The starting design is an antibody Fv set against bacterial small ribosomal subunit protein bS18, mainly across a loop and its flanking helices.

Target: MPQKGKRCRFCKSQQDIIDYKDTSLLKGFMNERGKILSARITRLCSFHQRRLAQAIKRGREIALLPYAIK

Starting design: VH: EVQLVQSGAEVKKPGSSVKVSCKASGGSFSRLVISWVRQAPGQGLEWMGGIIIMLDYTNYAQKFQGRVTITADESTSTAYMELSSLRSEDTAVYYCARAHQFYPPPSKDGSSWGQGTLVTVSS VL: NFMLTQPHSVSESPGKTVTISCTRSSGSIGDNPVYWYQQRPGSAPTTVIYRDTNRNSGVPDRFSGSIDSSSNSASLTISGLKTEDEADYYCQSTIDDIVDVVFGGGTKLTVL

Predicted complex (target, then binder):
């Protein structure tokens, strides 16, 4: 399991679960081509960055979110 | 359609600072990415830095690192660029521009530019 | 970092076609969106092309953008050239992120 960071926005809000159905939230971490923004840009800790990636992947699998356009 | 309106022209002394504002309207301010670009007389466009407002992420061109600060105030839908330790070669028109958006991409508009703010640095 | 190289100036007669190149020195041109801006004297730049090939609102069909991966370059093509097209043109691309921006040096288009 990725280790929680100290002060990312989800750590501060004590949110360990990133809901894959919350597409408005998840789209705020995707660029216009549908790629997930890097942790350097999102400023998420490794724990929440992994949870974000998992949520976006799940959203893509059920057609709520796009796969990246190359 | 996002519109960007900048603060007025300024005349500054060497060694001082300038803070240029960029008020956005016609969209969700938190979803904007704002770049700051300057253009010295007779020269090309020079990127200074930018901010991803929702993520409070800023990055600066190496040339301006340490002298430039870019911020945003969501309550007023306004981004700011402050350039310190001004020199005569900082005389330029300073632009804010909406660069890129998050997913989904805009259907028609890829970016918009403010009208520009002339900053003149003279003794 | 990388550079975007444009010709300093290009000229062509009205009615003809001109192409302005934008060559990326490192990294793939095709991995990051390319924007094209037009700037008339005394005015702010305006967007002509966004995301490689898309015309911005109000831009005539005679403007087109393209990407050539083999030369690692982008191009702005203006057909049916008009005197009003006389302006400076800038390409722009990014480094991996949506905020880190590089501009080309600009191309002065003269319509003779």

The structures and effects here are all computational, with each verdict coming from a prediction and none from an assay. Numbering is sequential along each chain; binder residues carry VH or VL, and unprefixed residues are the target's.

In CDR-H2, VH M54 lies against G28, VH L55 against F29 and I41, and VH Y57 against R40, I41 and R43. VH R31 hydrogen-bonds to S24. CDR-H3 follows the target loop around E32, while VL reaches N31, E32 and R33 and forms salt bridges to R40 and K70. This design is our first reference.

## VH M54F

VH M54 touches G28 and hydrogen-bonds to R9 through its backbone. The change to phenylalanine is predicted to help binding greatly, and this variant becomes the reference. The backbone bond survives, the ring rests against R9, G28 and F29, and VH L55 now reaches T42. A broad aromatic face probably covers this patch better than a flexible methionine.

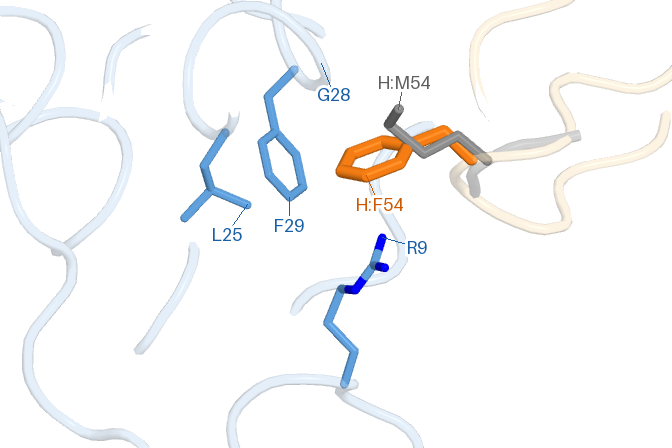
VH M54F, with the old side chain gray, the new one orange, and target R9, L25, G28 and F29 blue. Dashes in these pictures mark polar contacts in a single prediction; the text follows the consensus of the predictions, so the two can differ.

## VH A99R + VL P33S

VH A99 in CDR-H3 has no persistent contact, and VL P33 in CDR-L1 now leans on E32. With both substituted, the predicted grip tightens, and the pair is carried forward. VH R99 forms a salt bridge with E32, and VL S33 hydrogen-bonds to E32 and R33. Elsewhere, VH Q101 gains G28 and M30, while VH Y103 loses N31 and G34 and VH D56 loses its R43 salt bridge. Better polar partners for E32 likely explain the gain, though neither substitution can be credited alone.

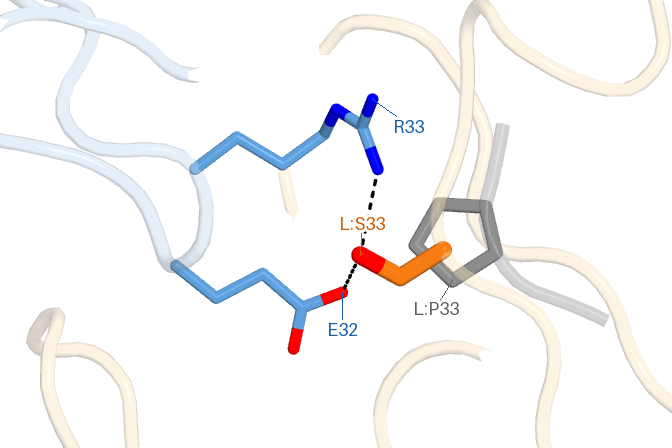
VL P33S beside target E32 and R33.

## VL I98Q

VL I98 in CDR-L3 makes no lasting contact in this reference. Glutamine seems to do nothing for predicted binding. It meets N31 and E32 and bonds to the E32 backbone, perhaps only repaying the cost of desolvating its amide.

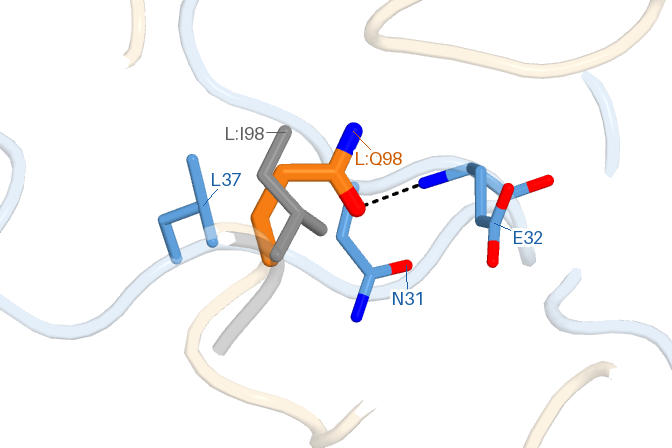
VL I98Q with target N31, E32 and L37.

## VH F54E + VL N32W

VH F54 covers R9, G28 and F29, whereas VL N32 only grazes R33. The double change badly hurts predicted binding. Glutamate keeps just the backbone bond to R9, tryptophan brushes R33 and K35, and VH Q101 stops resting on G28. Trading the ring for a charge is the likelier cause, although the tryptophan may contribute.

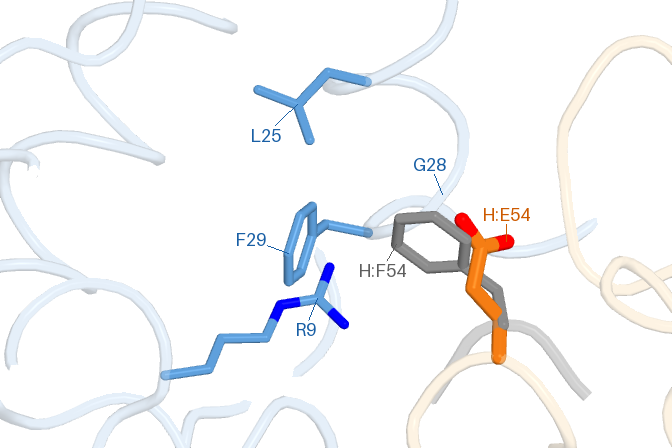
VH F54E with target R9, G28 and F29.

## VH Y57D + VH Y103T

VH Y57 hydrogen-bonds to R40 and touches I41; VH Y103 lies against E32 and I69. Replacing both loosens the modelled grip. Aspartate keeps I41 and swaps the R40 bond for a salt bridge to R43, while threonine scarcely reaches E32. Losing two large side chains may leave too much surface uncovered, but their shares cannot be separated.

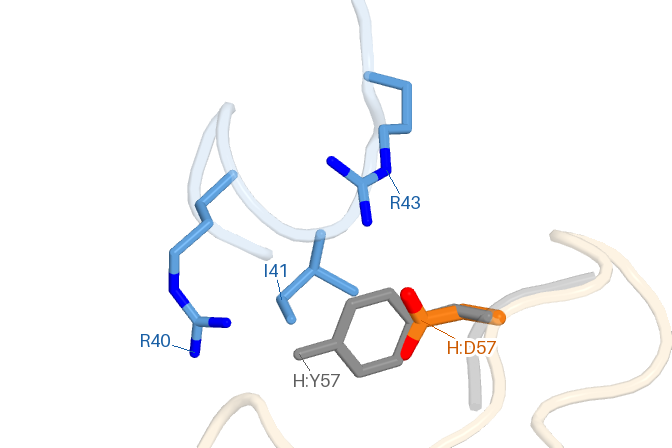
VH Y57D with target R40, I41 and R43.

## VH L55V

VH L55 nestles among F29, I41 and T42. Valine seems to make no difference to computed binding. It retains F29 and T42 and exchanges I41 for L37, suggesting that a smaller aliphatic residue serves about as well.

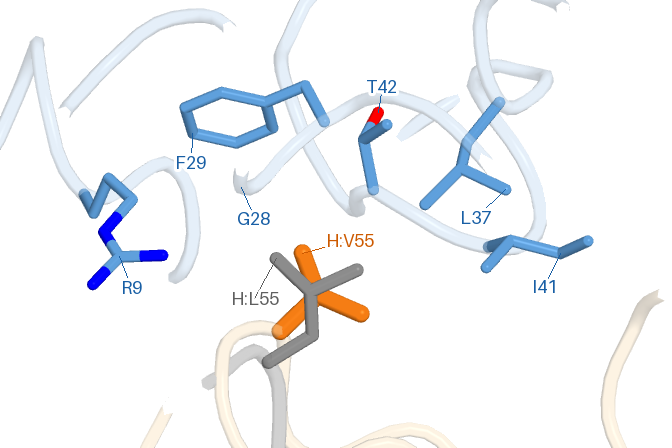
VH L55V among target F29, L37, I41 and T42.

## VH T58Y + VL N32Q

VH T58 has no settled target partner, and VL N32 skims R33. The change is predicted to be neutral. VH Y58 picks up Q3 through packing and a backbone hydrogen bond, while the glutamine still only skims R33. Contact with a possibly mobile terminus may be worth little.

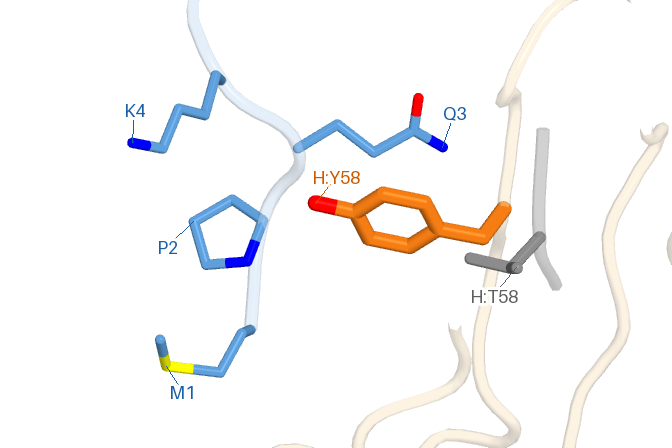
VH T58Y near target M1, P2, Q3 and K4.

## VH Y103L + VL R51E

VH Y103 contacts E32 and I69, and VL R51 in CDR-L2 also adjoins E32. After both substitutions, the predicted grip stays as it was. Leucine makes no consistent contact and glutamate hardly reaches E32, so neither original side chain appears essential.

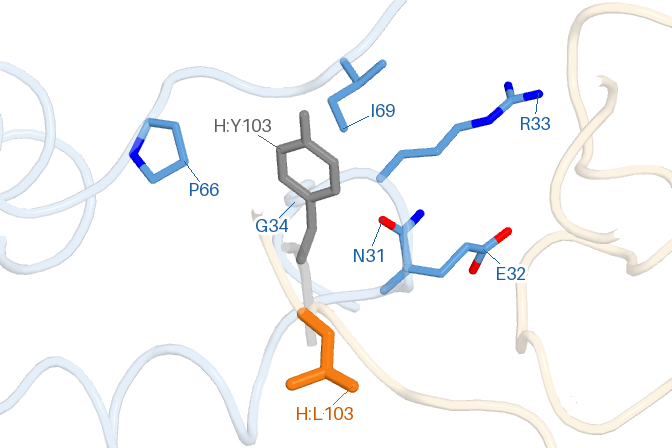
VH Y103L with target E32, P66 and I69.

## VL N32Q

VL N32, at the fringe of R33, is now substituted alone. In the model, this seems to do nothing. Glutamine remains equally peripheral, and a backbone bond gained between VH Y103 and N31 brings no evident benefit.

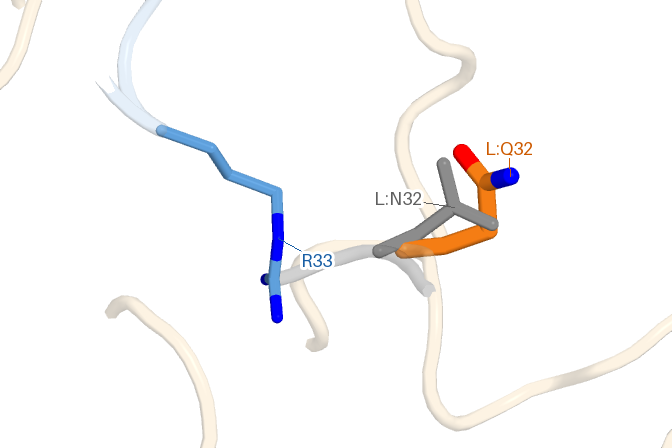
VL N32Q beside target R33.

## VL D31E

VL D31 in CDR-L1 has only glancing contact with R33 and K70 in the reference. Lengthening it is neutral for predicted binding. Glutamate merely brushes R33, so probably little is at stake.

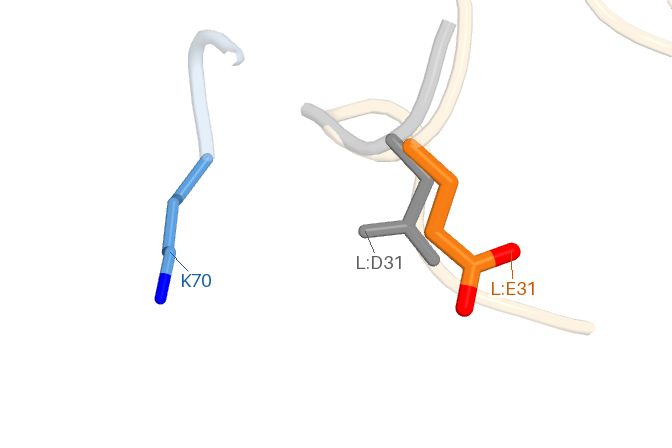
VL D31E near target K70.

## VL D31W + VL I98Q

VL D31 grazes R33 and K70, and VL I98 lacks a regular partner. Altering both leaves the expected grip unchanged. Tryptophan hardly engages R33 despite its size, and glutamine repeats its N31 and E32 contacts, again without apparent gain.

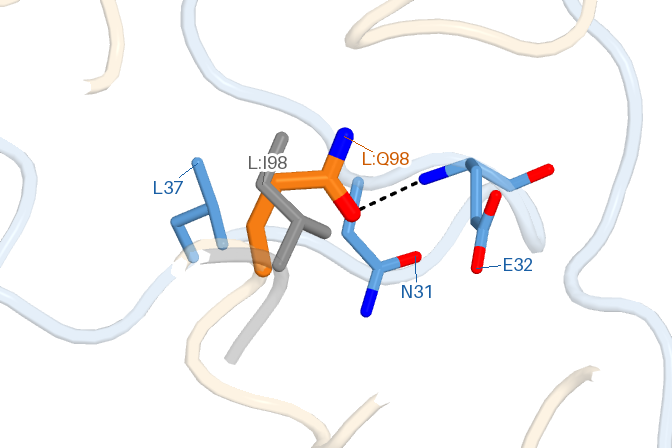
VL I98Q beside target N31, E32 and L37.

## VH Y57F

VH Y57 bonds to R40 and rests on I41. Removing its hydroxyl seems to have no effect on predicted affinity. Phenylalanine keeps I41 and gives up the R40 hydrogen bond, which therefore looks dispensable.

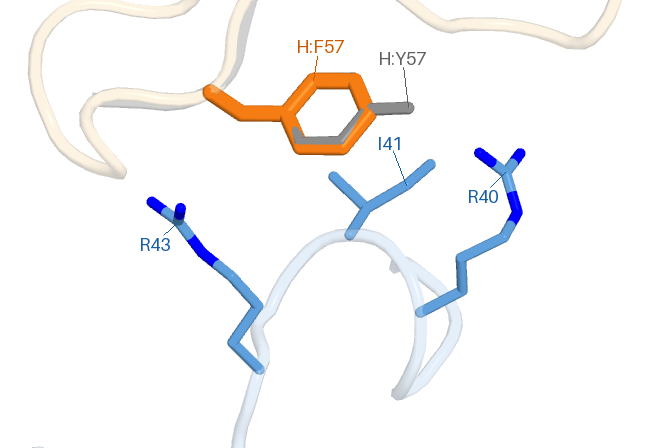
VH Y57F with target R40, I41 and R43.

## VH F54M

VH F54, lying across R9, G28 and F29, returns to methionine. The change hurts predicted binding. Methionine holds G28, F29 and the backbone bond, but its side chain misses R9. This again suggests that a flat ring fits the patch better.

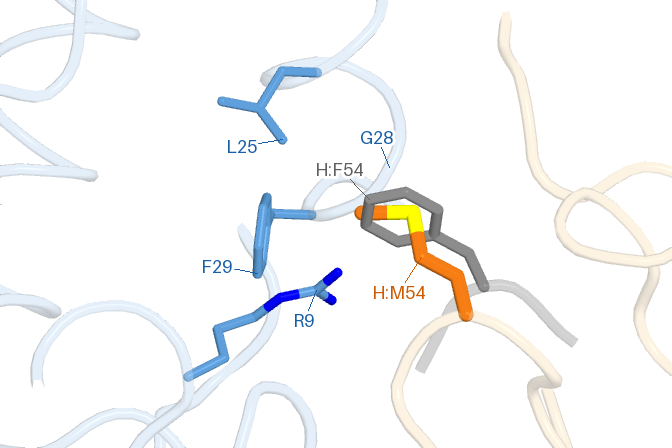
VH F54M with target R9, G28 and F29.

## VH F54Y + VH Y57N

VH F54 spans R9, G28 and F29, and VH Y57 engages R40 and I41. With both replaced, the computed grip holds steady. Tyrosine loses R9 but still covers G28 and F29; asparagine touches I41 and bonds to its backbone. Unless the substitutions offset each other, a ring at VH 54 matters more than the R9 contact itself.

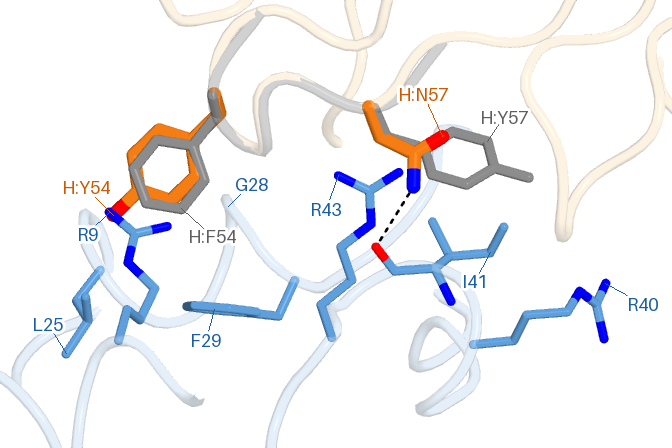
VH F54Y + VH Y57N with target R9, G28, F29, R40 and I41.

## VL S33K + VL D96Y

VL S33 hydrogen-bonds to E32 and R33, while VL D96 just reaches N31. The change seems to hurt predicted binding. Lysine lies against E32 without forming a salt bridge, tyrosine finds no stable partner, and VH Q101 loses its M30 bond. The missing serine bonds are a plausible cause, though this pair cannot establish that.

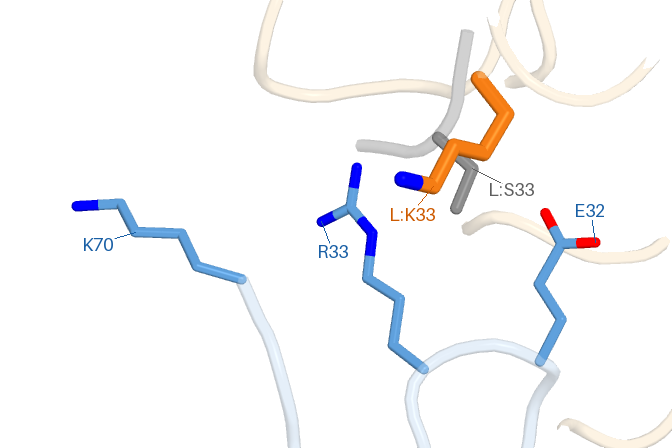
VL S33K with target E32, R33 and K70.

## VH L55W

VH L55 fits against F29, I41 and T42. Tryptophan is predicted to hurt binding severely. It keeps those contacts and adds R9 and a bond to the G28 backbone, but VH F54 loses G28 and VH R31 loses its bonds to S24. The bulky indole probably displaces its neighbors, costing more than it adds.

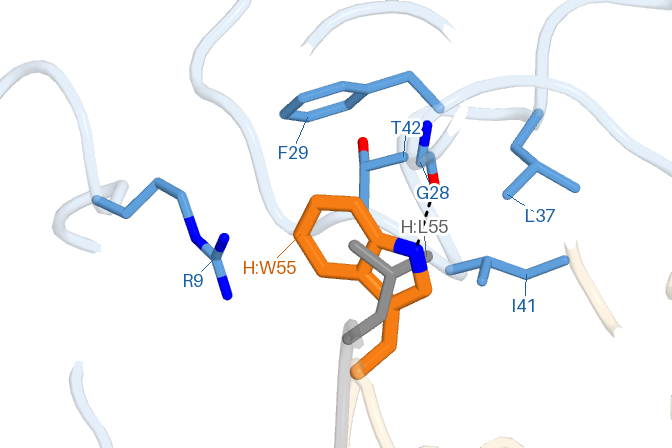
VH L55W among target R9, G28, F29, I41 and T42.

## VL S33E

VL S33, the partner of E32 and R33, becomes glutamate. The modelled grip loosens. The serine's hydrogen bonds vanish and the new carboxylate sits close to E32, so repulsion likely compounds the loss. VH D56 regains its R43 salt bridge, evidently without compensating.

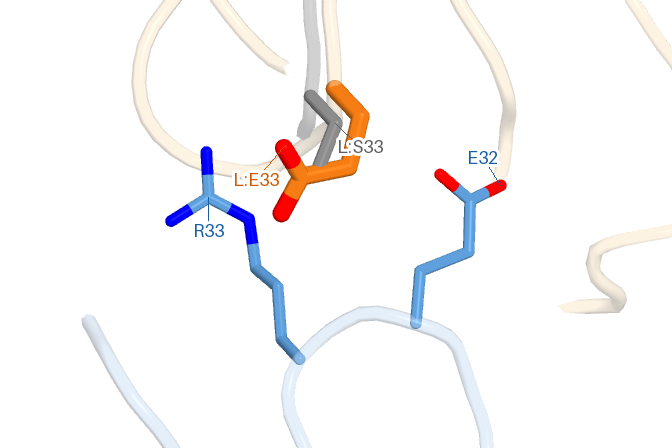
VL S33E beside target E32 and R33.

## VL T94N

VL T94 in CDR-L3 hydrogen-bonds to E32. Asparagine seems to leave predicted binding unchanged. It also bonds to E32, suggesting that either small donor will do.

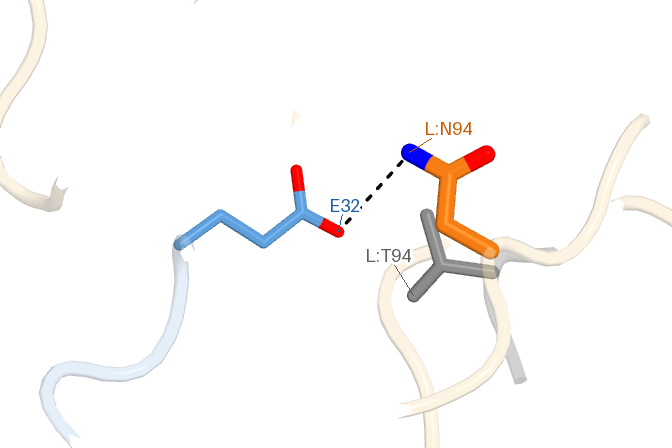
VL T94N beside target E32.

## The best design and what the target wants

The best design carries VH M54F + VH A99R + VL P33S. It is predicted to bind far better than the start, with a confidently modelled interface.

Final design: VH: EVQLVQSGAEVKKPGSSVKVSCKASGGSFSRLVISWVRQAPGQGLEWMGGIIIFLDYTNYAQKFQGRVTITADESTSTAYMELSSLRSEDTAVYYCARRHQFYPPPSKDGSSWGQGTLVTVSS VL: NFMLTQPHSVSESPGKTVTISCTRSSGSIGDNSVYWYQQRPGSAPTTVIYRDTNRNSGVPDRFSGSIDSSSNSASLTISGLKTEDEADYYCQSTIDDIVDVVFGGGTKLTVL

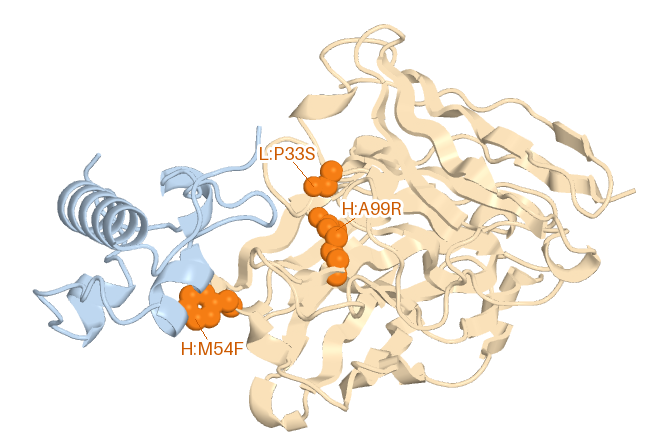
The whole final complex, target pale blue and binder pale orange, with side chains that differ from the start as orange spheres.

The predictions favor two anchors. One is CDR-H2 on the surface around G28, F29 and I41, with an aromatic ring at VH 54 and a modest aliphatic residue, leucine or valine, at VH 55. The other is a polar network around E32, with a positive charge at VH 99 and a small hydrogen-bonding residue at VL 33, introduced here only as a pair. VL Y35, VL T94 and the backbone of VH Q101 also bond to E32.

VL 31, VL 32, VL 98 and VH 58 accept substitutions without predicted gain. VH 57 and VH 103 each tolerate some change, though not aspartate and threonine together. Above all, the predictions argue against removing the ring at VH 54, crowding VH 55, or placing a long charged side chain at VL 33.